# Fitting a nanobody to a helical surface

How does a binder cover aromatic and aliphatic side chains without stranding the polar groups between them? That is the problem at this site on a tetratricopeptide repeat protein from Lactobacillales, where tryptophan, tyrosine and leucine lie among amides and charges on neighbouring helices.

The target sequence, possibly one domain of the protein: MDEKLRQAWQLFSEGQVAQAKKLVAADFNLLTCEDDQLLNFMGYVKLVEQDYEGAIQIYQRLLTVAKKQSANELEHIAWHQLAMVYREIKQYEQALILIEKERTIIEHYFADDSLKKSSQ

The starting nanobody: QVQLQESGGGLVQPGGSLRLSCTASESLYHFFQVGWYRQISGKERELVARIFGPFTYTDYSDSVKGRFTITRDNTKNTVYLQMNSLKRGDTAVYYCNASPIRNQQQDEIWGQGTQVTVSS

The predicted pose of the binder on its target:
Amino acid sequence: MDEKLRQAWQLFSEGQVAQAKKLVAADFNLLTCEDDQLLNFMGYVKLVEQDYEGAIQIYQRLLTVAKKQSANELEHIAWHQLAMVYREIKQYEQALILIEKERTIIEHYFADDSLKKSSQ
Amino acid sequence: QVQLQESGGGLVQPGGSLRLSCTASESLYHFFQVGWYRQISGKERELVARIFGPFTYTDYSDSVKGRFTITRDNTKNTVYLQMNSLKRGDTAVYYCNASPIRNQQQDEIWGQGTQVTVSS
């Protein structure tokens, strides 16, 4: 998968999105995928295709995977990417809700230095 | 338009280390690729390291694998290149680059470059 995904990103960067997508198609199932790198790639494919419903589905799956794994870095990225898609389709109130969810994750888990907590 | 500013270049002895920073004037999430290229005197600009998407999926040139590490801090809009075990052959101008999603009406963006000189 790493080599296929590397080749897919190379094709994507050269504007050959359909070929890049085809390269990973056999390994991708939206309902079962737990590979955050493949989900990220497919999200950018959907964005380039202007398939915003598909992009939302991808990033919702990434959010599910991030929560299952308790992966805060993945979770805040999933929230950010969802908010970005909703902004593109002009659903600004929803986009603001999603950005607030990302901000909460960042403030709680990434700005918090564990040494600072222990110094009280 | 997004602007990129590099810092951290300088003079270092063989075997030494430097950390380059590239700070963006705004969020880099709309760019599918951010990374570092270098131009060795008399040669064409070449890839050093890049990150695809907002995650940590990385791609390195063979000449720097195991010695250089690219990271990004999305909360600071900054991409770092940690360069260890530097060799005289790493002497070059290092450029930060960000490549947009093609359906976005933006061109790729380059920084001004920062000189790295490896000399005893």

Every structure and binding effect here comes from a prediction model, not from measurement. Numbering runs sequentially along each chain, without an antibody scheme. Each mutant is compared with the template, the best design so far.

## The three binding loops

What does isoleucine in place of Gln106 do in the binder's CDR3, where the glutamine has no steady target contact?

Result: Predicted binding is about unchanged, and the template stays. Isoleucine reaches the target's Phe12, while binder Tyr57 loses target Gln37. An added contact need not bring a net gain.

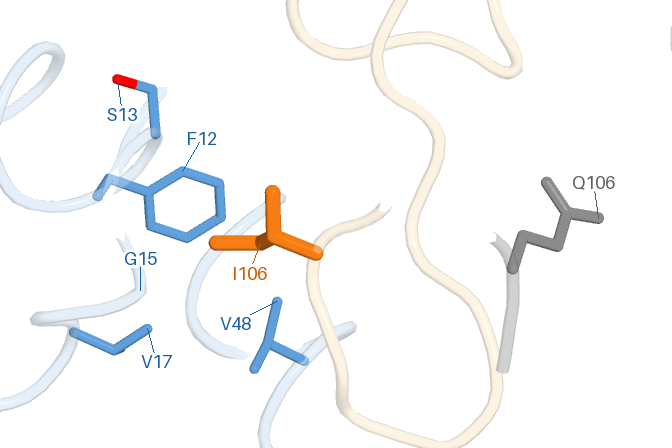
Isoleucine (orange) in place of Gln106 (gray, from the old binder laid onto the new pose), with target residues including Phe12 and Val48 in blue. Each close-up shows one of several predicted models, with close polar atoms joined by dashes; only those that persist from model to model count as bonds in the text.

What about phenylalanine in place of Tyr57 in CDR2? The tyrosine lies against target Leu5, Arg6, Trp9 and Gln37, and hydrogen-bonds to the backbone of Asp2 and Arg6.

Result: The edit is predicted to strengthen binding, and this mutant becomes the template. Phenylalanine touches all five residues, and the backbone of binder Thr58 gains a hydrogen bond to target Arg6. The ring seems to matter more than the hydroxyl, whose bonds may not repay the cost of leaving water.

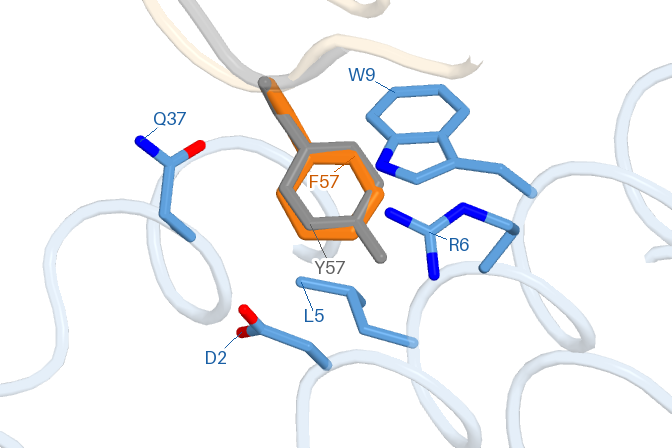
Phenylalanine in place of Tyr57, with target Asp2, Leu5, Arg6, Trp9 and Gln37.

How does leucine in place of Tyr29 fare in CDR1? The tyrosine rests on target His80, and its backbone hydrogen-bonds to target Tyr44.

Result: The mutant scores above the template and replaces it. Leucine keeps both interactions and adds target Ile77, while binder Ser27 and His30 gain hydrogen bonds to His80. Some contacts go, including the bond from binder Arg50 to target Gln10, but the smaller, nonpolar side chain probably seats this loop better.

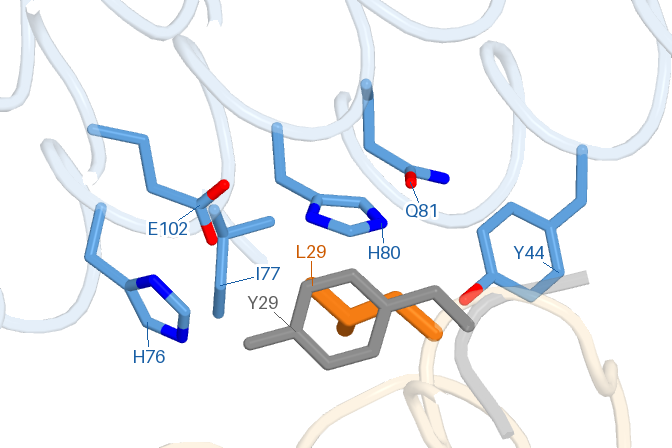
Leucine in place of Tyr29, near target Tyr44, Ile77 and His80.

And glutamine in place of Leu29, which sits against target Ile77 and His80?

Result: Binding is predicted to weaken, so leucine stays. Glutamine keeps the backbone bond and forms its own hydrogen bond to His80, but Ile77 is let go and binder His30 loses its bond to His80. The amide appears a poor trade for nonpolar contact.

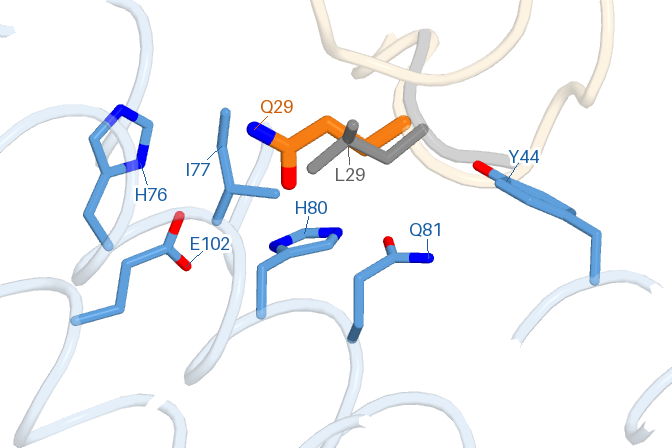
Glutamine in place of Leu29, near target Tyr44, Ile77 and His80.

## CDR2 along the target's first helix

What follows from aspartate in place of Thr56, a binder residue that leans on target Gln37?

Result: The mutant scores level with the template and is not kept. Aspartate touches the same glutamine, suggesting that this spot tolerates either small polar side chain.

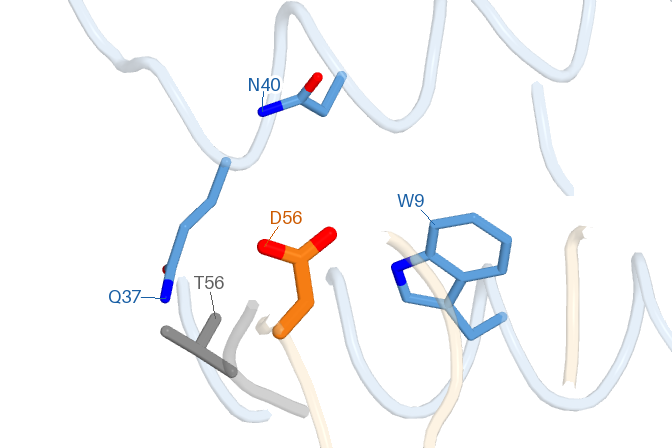
Aspartate in place of Thr56, with target Trp9, Gln37 and Asn40.

What happens with leucine in place of Phe57, whose ring spans target Asp2, Leu5, Arg6, Trp9 and Gln37?

Result: This edit is predicted to weaken binding and is dropped. Leucine holds the first three but misses Trp9 and Gln37, and CDR1 loses its hydrogen bonds to target His80. Being hydrophobic is apparently not enough without the ring's reach.

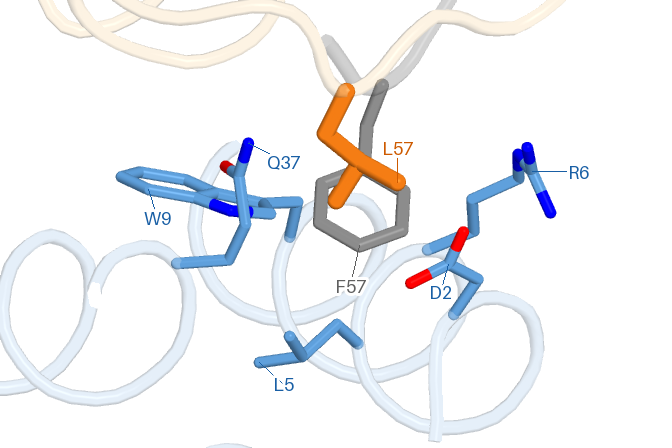
Leucine in place of Phe57, with target Asp2, Leu5, Arg6, Trp9 and Gln37.

Against those same target residues, what does aspartate in place of Phe57 do?

Result: The mutant scores below the template, and phenylalanine remains. The pose shifts, and aspartate retains only Trp9, to which it hydrogen-bonds. A short, charged side chain probably cannot replace the broad surface that the ring buries.

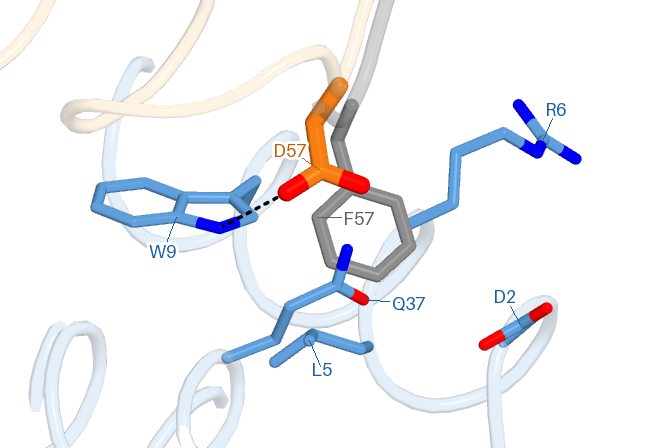
Aspartate in place of Phe57, with target Asp2, Leu5, Arg6, Trp9 and Gln37.

How does the interface respond to tyrosine in place of Phe52, which covers target Trp9, Gln10 and Ser13?

Result: Predicted binding hardly moves, so the template stands. Tyrosine covers the same residues, and binder Asp59 gains a hydrogen bond to Gln10. There seems to be room for a hydroxyl, but no reward for it.

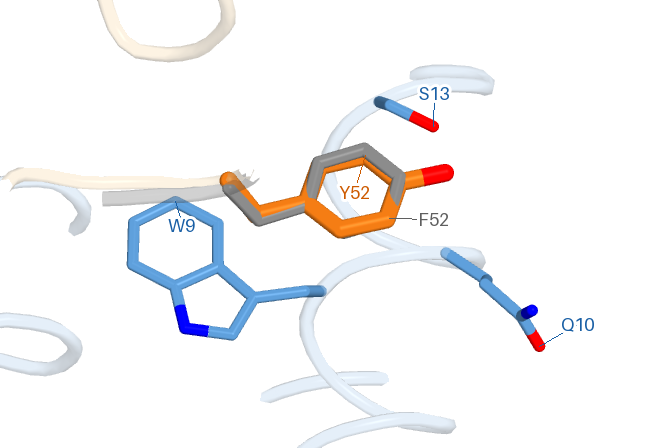
Tyrosine in place of Phe52, with target Trp9, Gln10 and Ser13.

What of leucine in place of Asp59, a binder residue that only grazes target Gln10?

Result: Weaker binding is predicted, and aspartate stays. Leucine also just brushes Gln10, so the contacts do not explain the drop. Possibly this exposed edge suits a polar group better.

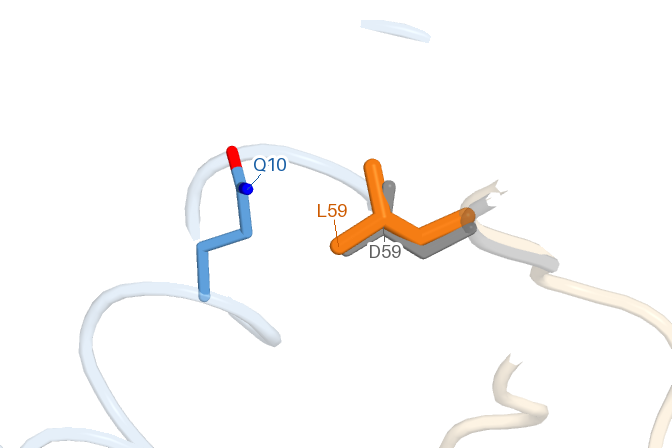
Leucine in place of Asp59, beside target Gln10.

## CDR1 around the target's Tyr44

What comes of threonine in place of Leu29, with its contacts to target Ile77 and His80 and its backbone bond to Tyr44?

Result: The mutant scores far below the template and is discarded. Threonine keeps only His80, losing both Ile77 and the backbone bond. Tyrosine, leucine and glutamine all preserve that bond, so this short residue, branched close to the backbone, may misplace the loop itself.

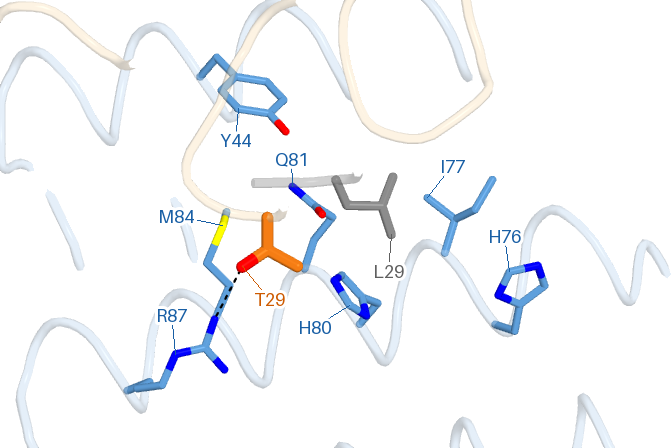
Threonine in place of Leu29, near target Tyr44, Ile77 and His80.

And aspartate in place of Phe32, the binder ring that meets target Phe12, Ser13 and Tyr44?

Result: The edit is predicted to weaken binding greatly, so the template holds. Aspartate still touches Phe12 and Tyr44 but not Ser13, and binder Ile101 loses target Val48. Placing a carboxylate against two aromatic rings probably strips away its water with little in return.

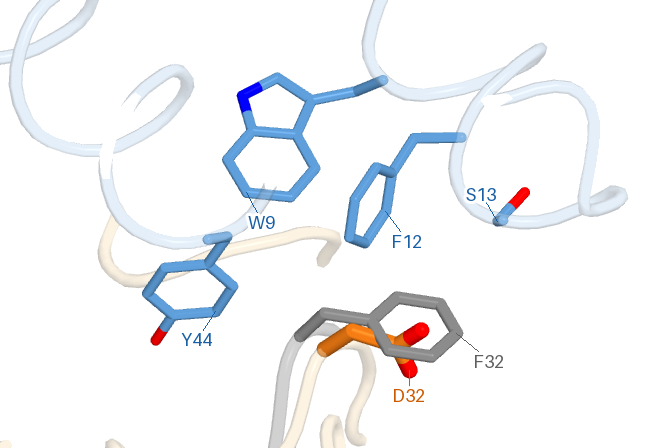
Aspartate in place of Phe32, with target Trp9, Phe12, Ser13 and Tyr44.

## The tip of CDR2

What does leucine in place of Pro54 change, where the proline nestles against target Asn40 and Ile77?

Result: This mutant scores below the template and is set aside. The pose shifts, and leucine exchanges Ile77 for target Tyr44. Salt bridges form from binder Asp59 to target Arg6 and from binder Arg72 to target Glu73, yet they do not rescue it. Proline's compact, rigid ring may be what shapes this turn.

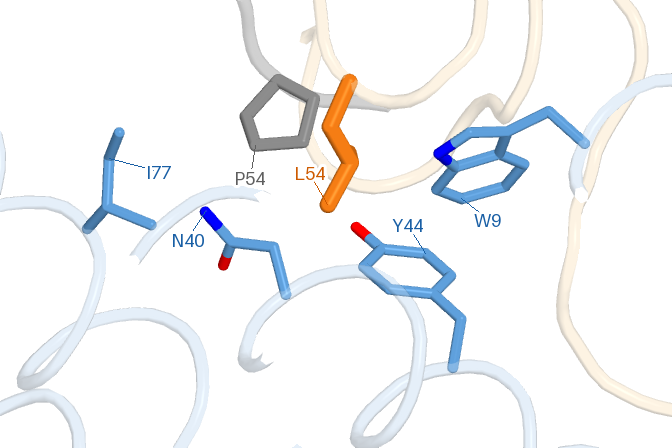
Leucine in place of Pro54, near target Asn40, Tyr44 and Ile77.

Next door, what about glycine in place of Phe55, whose ring lies on target Glu73, Leu74 and Ile77?

Result: Binding is predicted to strengthen, making this the new template. Glycine has no steady target contact, and binder Pro54 gains target Tyr44. That contact also appears in lower-scoring mutants, so it cannot explain the gain alone. Glycine may relax the turn or relieve crowding.

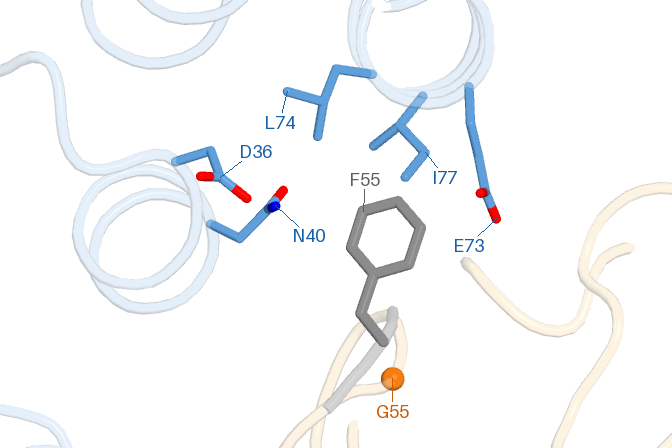
Glycine in place of Phe55, near target Glu73, Leu74 and Ile77.

## CDR3 and the CDR2 turn

On this template, what does isoleucine in place of Gln106 do? The glutamine again has no lasting hold on the target.

Result: The mutant falls far below the template in score and is not kept. The nanobody takes a different pose, with isoleucine making no steady contact either. Local contacts offer no explanation, but an edit that is neutral in one background can clearly be costly in another.

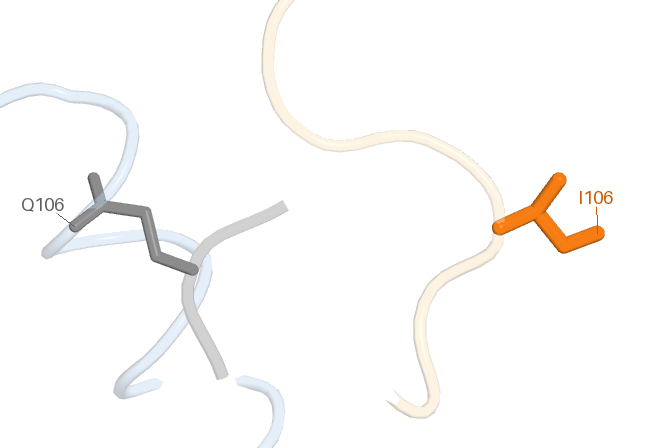
Isoleucine in place of Gln106, with the old binder laid onto the new pose and no target residue close enough to draw.

What about lysine in place of Ser99, another CDR3 residue without a steady partner on the target?

Result: Predicted binding stays much the same, as does the template. Lysine finds no partner either, and its charge presumably remains in water.

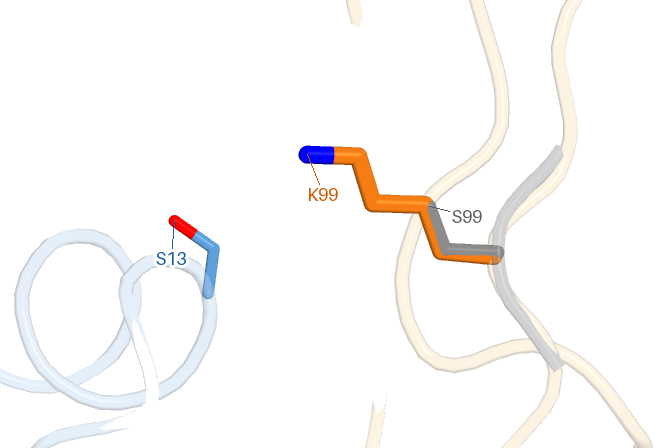
Lysine in place of Ser99, with target Ser13.

How does leucine in place of Pro54 fare with glycine beside it, now that the proline touches target Asn40 and Tyr44?

Result: The edit is again predicted to weaken binding, and proline stays. Leucine trades Tyr44 for target Ile77, and binder Phe52 loses target Gln10. Leucine falls short whichever neighbour it touches, which supports a role for proline in shaping the loop.

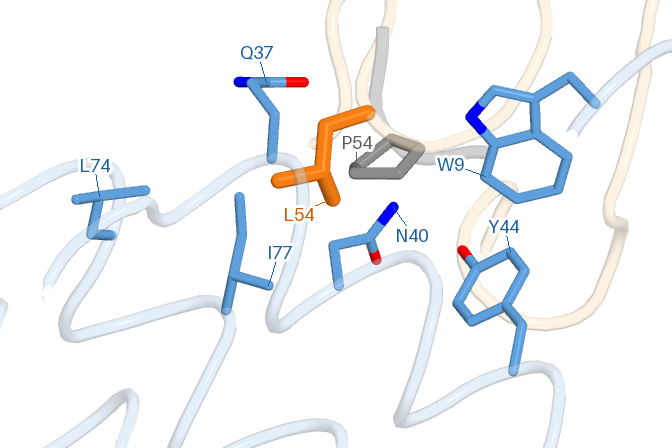
Leucine in place of Pro54, near target Asn40, Tyr44 and Ile77.

What does alanine in place of Gln104 do, given that this CDR3 glutamine touches target Val48?

Result: The mutant scores about even with the template and is not adopted. Alanine makes no steady contact, so the glutamine's touch on Val48 probably contributes little.

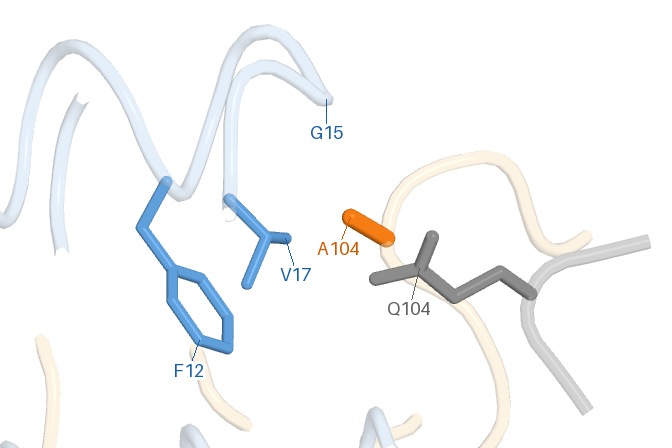
Alanine in place of Gln104, with the old binder laid onto the new pose, near target Phe12, Gly15 and Val17.

## The whole interface

The best design carries phenylalanine in place of Tyr57, leucine in place of Tyr29 and glycine in place of Phe55. It scores far above the starting nanobody, and its interface is predicted with confidence.

Its sequence: QVQLQESGGGLVQPGGSLRLSCTASESLLHFFQVGWYRQISGKERELVARIFGPGTFTDYSDSVKGRFTITRDNTKNTVYLQMNSLKRGDTAVYYCNASPIRNQQQDEIWGQGTQVTVSS

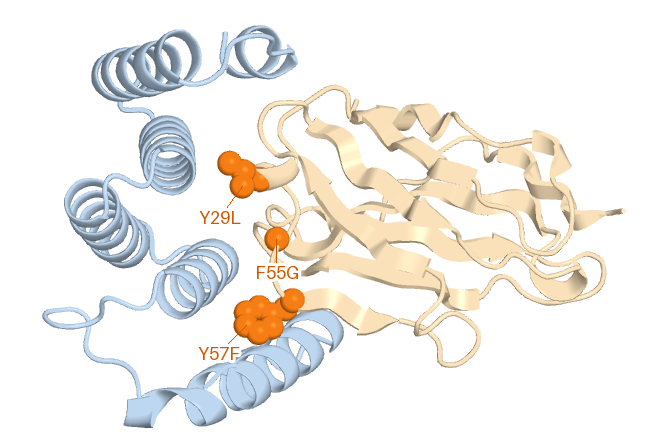
The final complex, with the target pale blue, the binder pale orange and the side chains that differ from the start as orange spheres.

So what does this target want? The predictions favor aromatic rings along its first helix: phenylalanine at binder position 57 against Leu5, Arg6 and Trp9, phenylalanine or tyrosine at 52 over Trp9, and phenylalanine at 32 against Phe12 and Tyr44. At 29 they favor leucine, which reaches target Ile77 and His80 while preserving the backbone bond to Tyr44. The CDR2 turn does best with proline at 54 and glycine at 55. Binder Ile101 covers target Tyr44, Leu47 and Val48, though no edit tests it directly.

The predictions disfavor aspartate at 32 or 57, polar side chains at 29, and leucine at 54, 57 or 59. Positions 56, 99 and 104 tolerate the edits tried, while isoleucine at 106 risks changing the pose. Across this site, nonpolar side chains that fit appear to count for more than extra hydrogen bonds or salt bridges.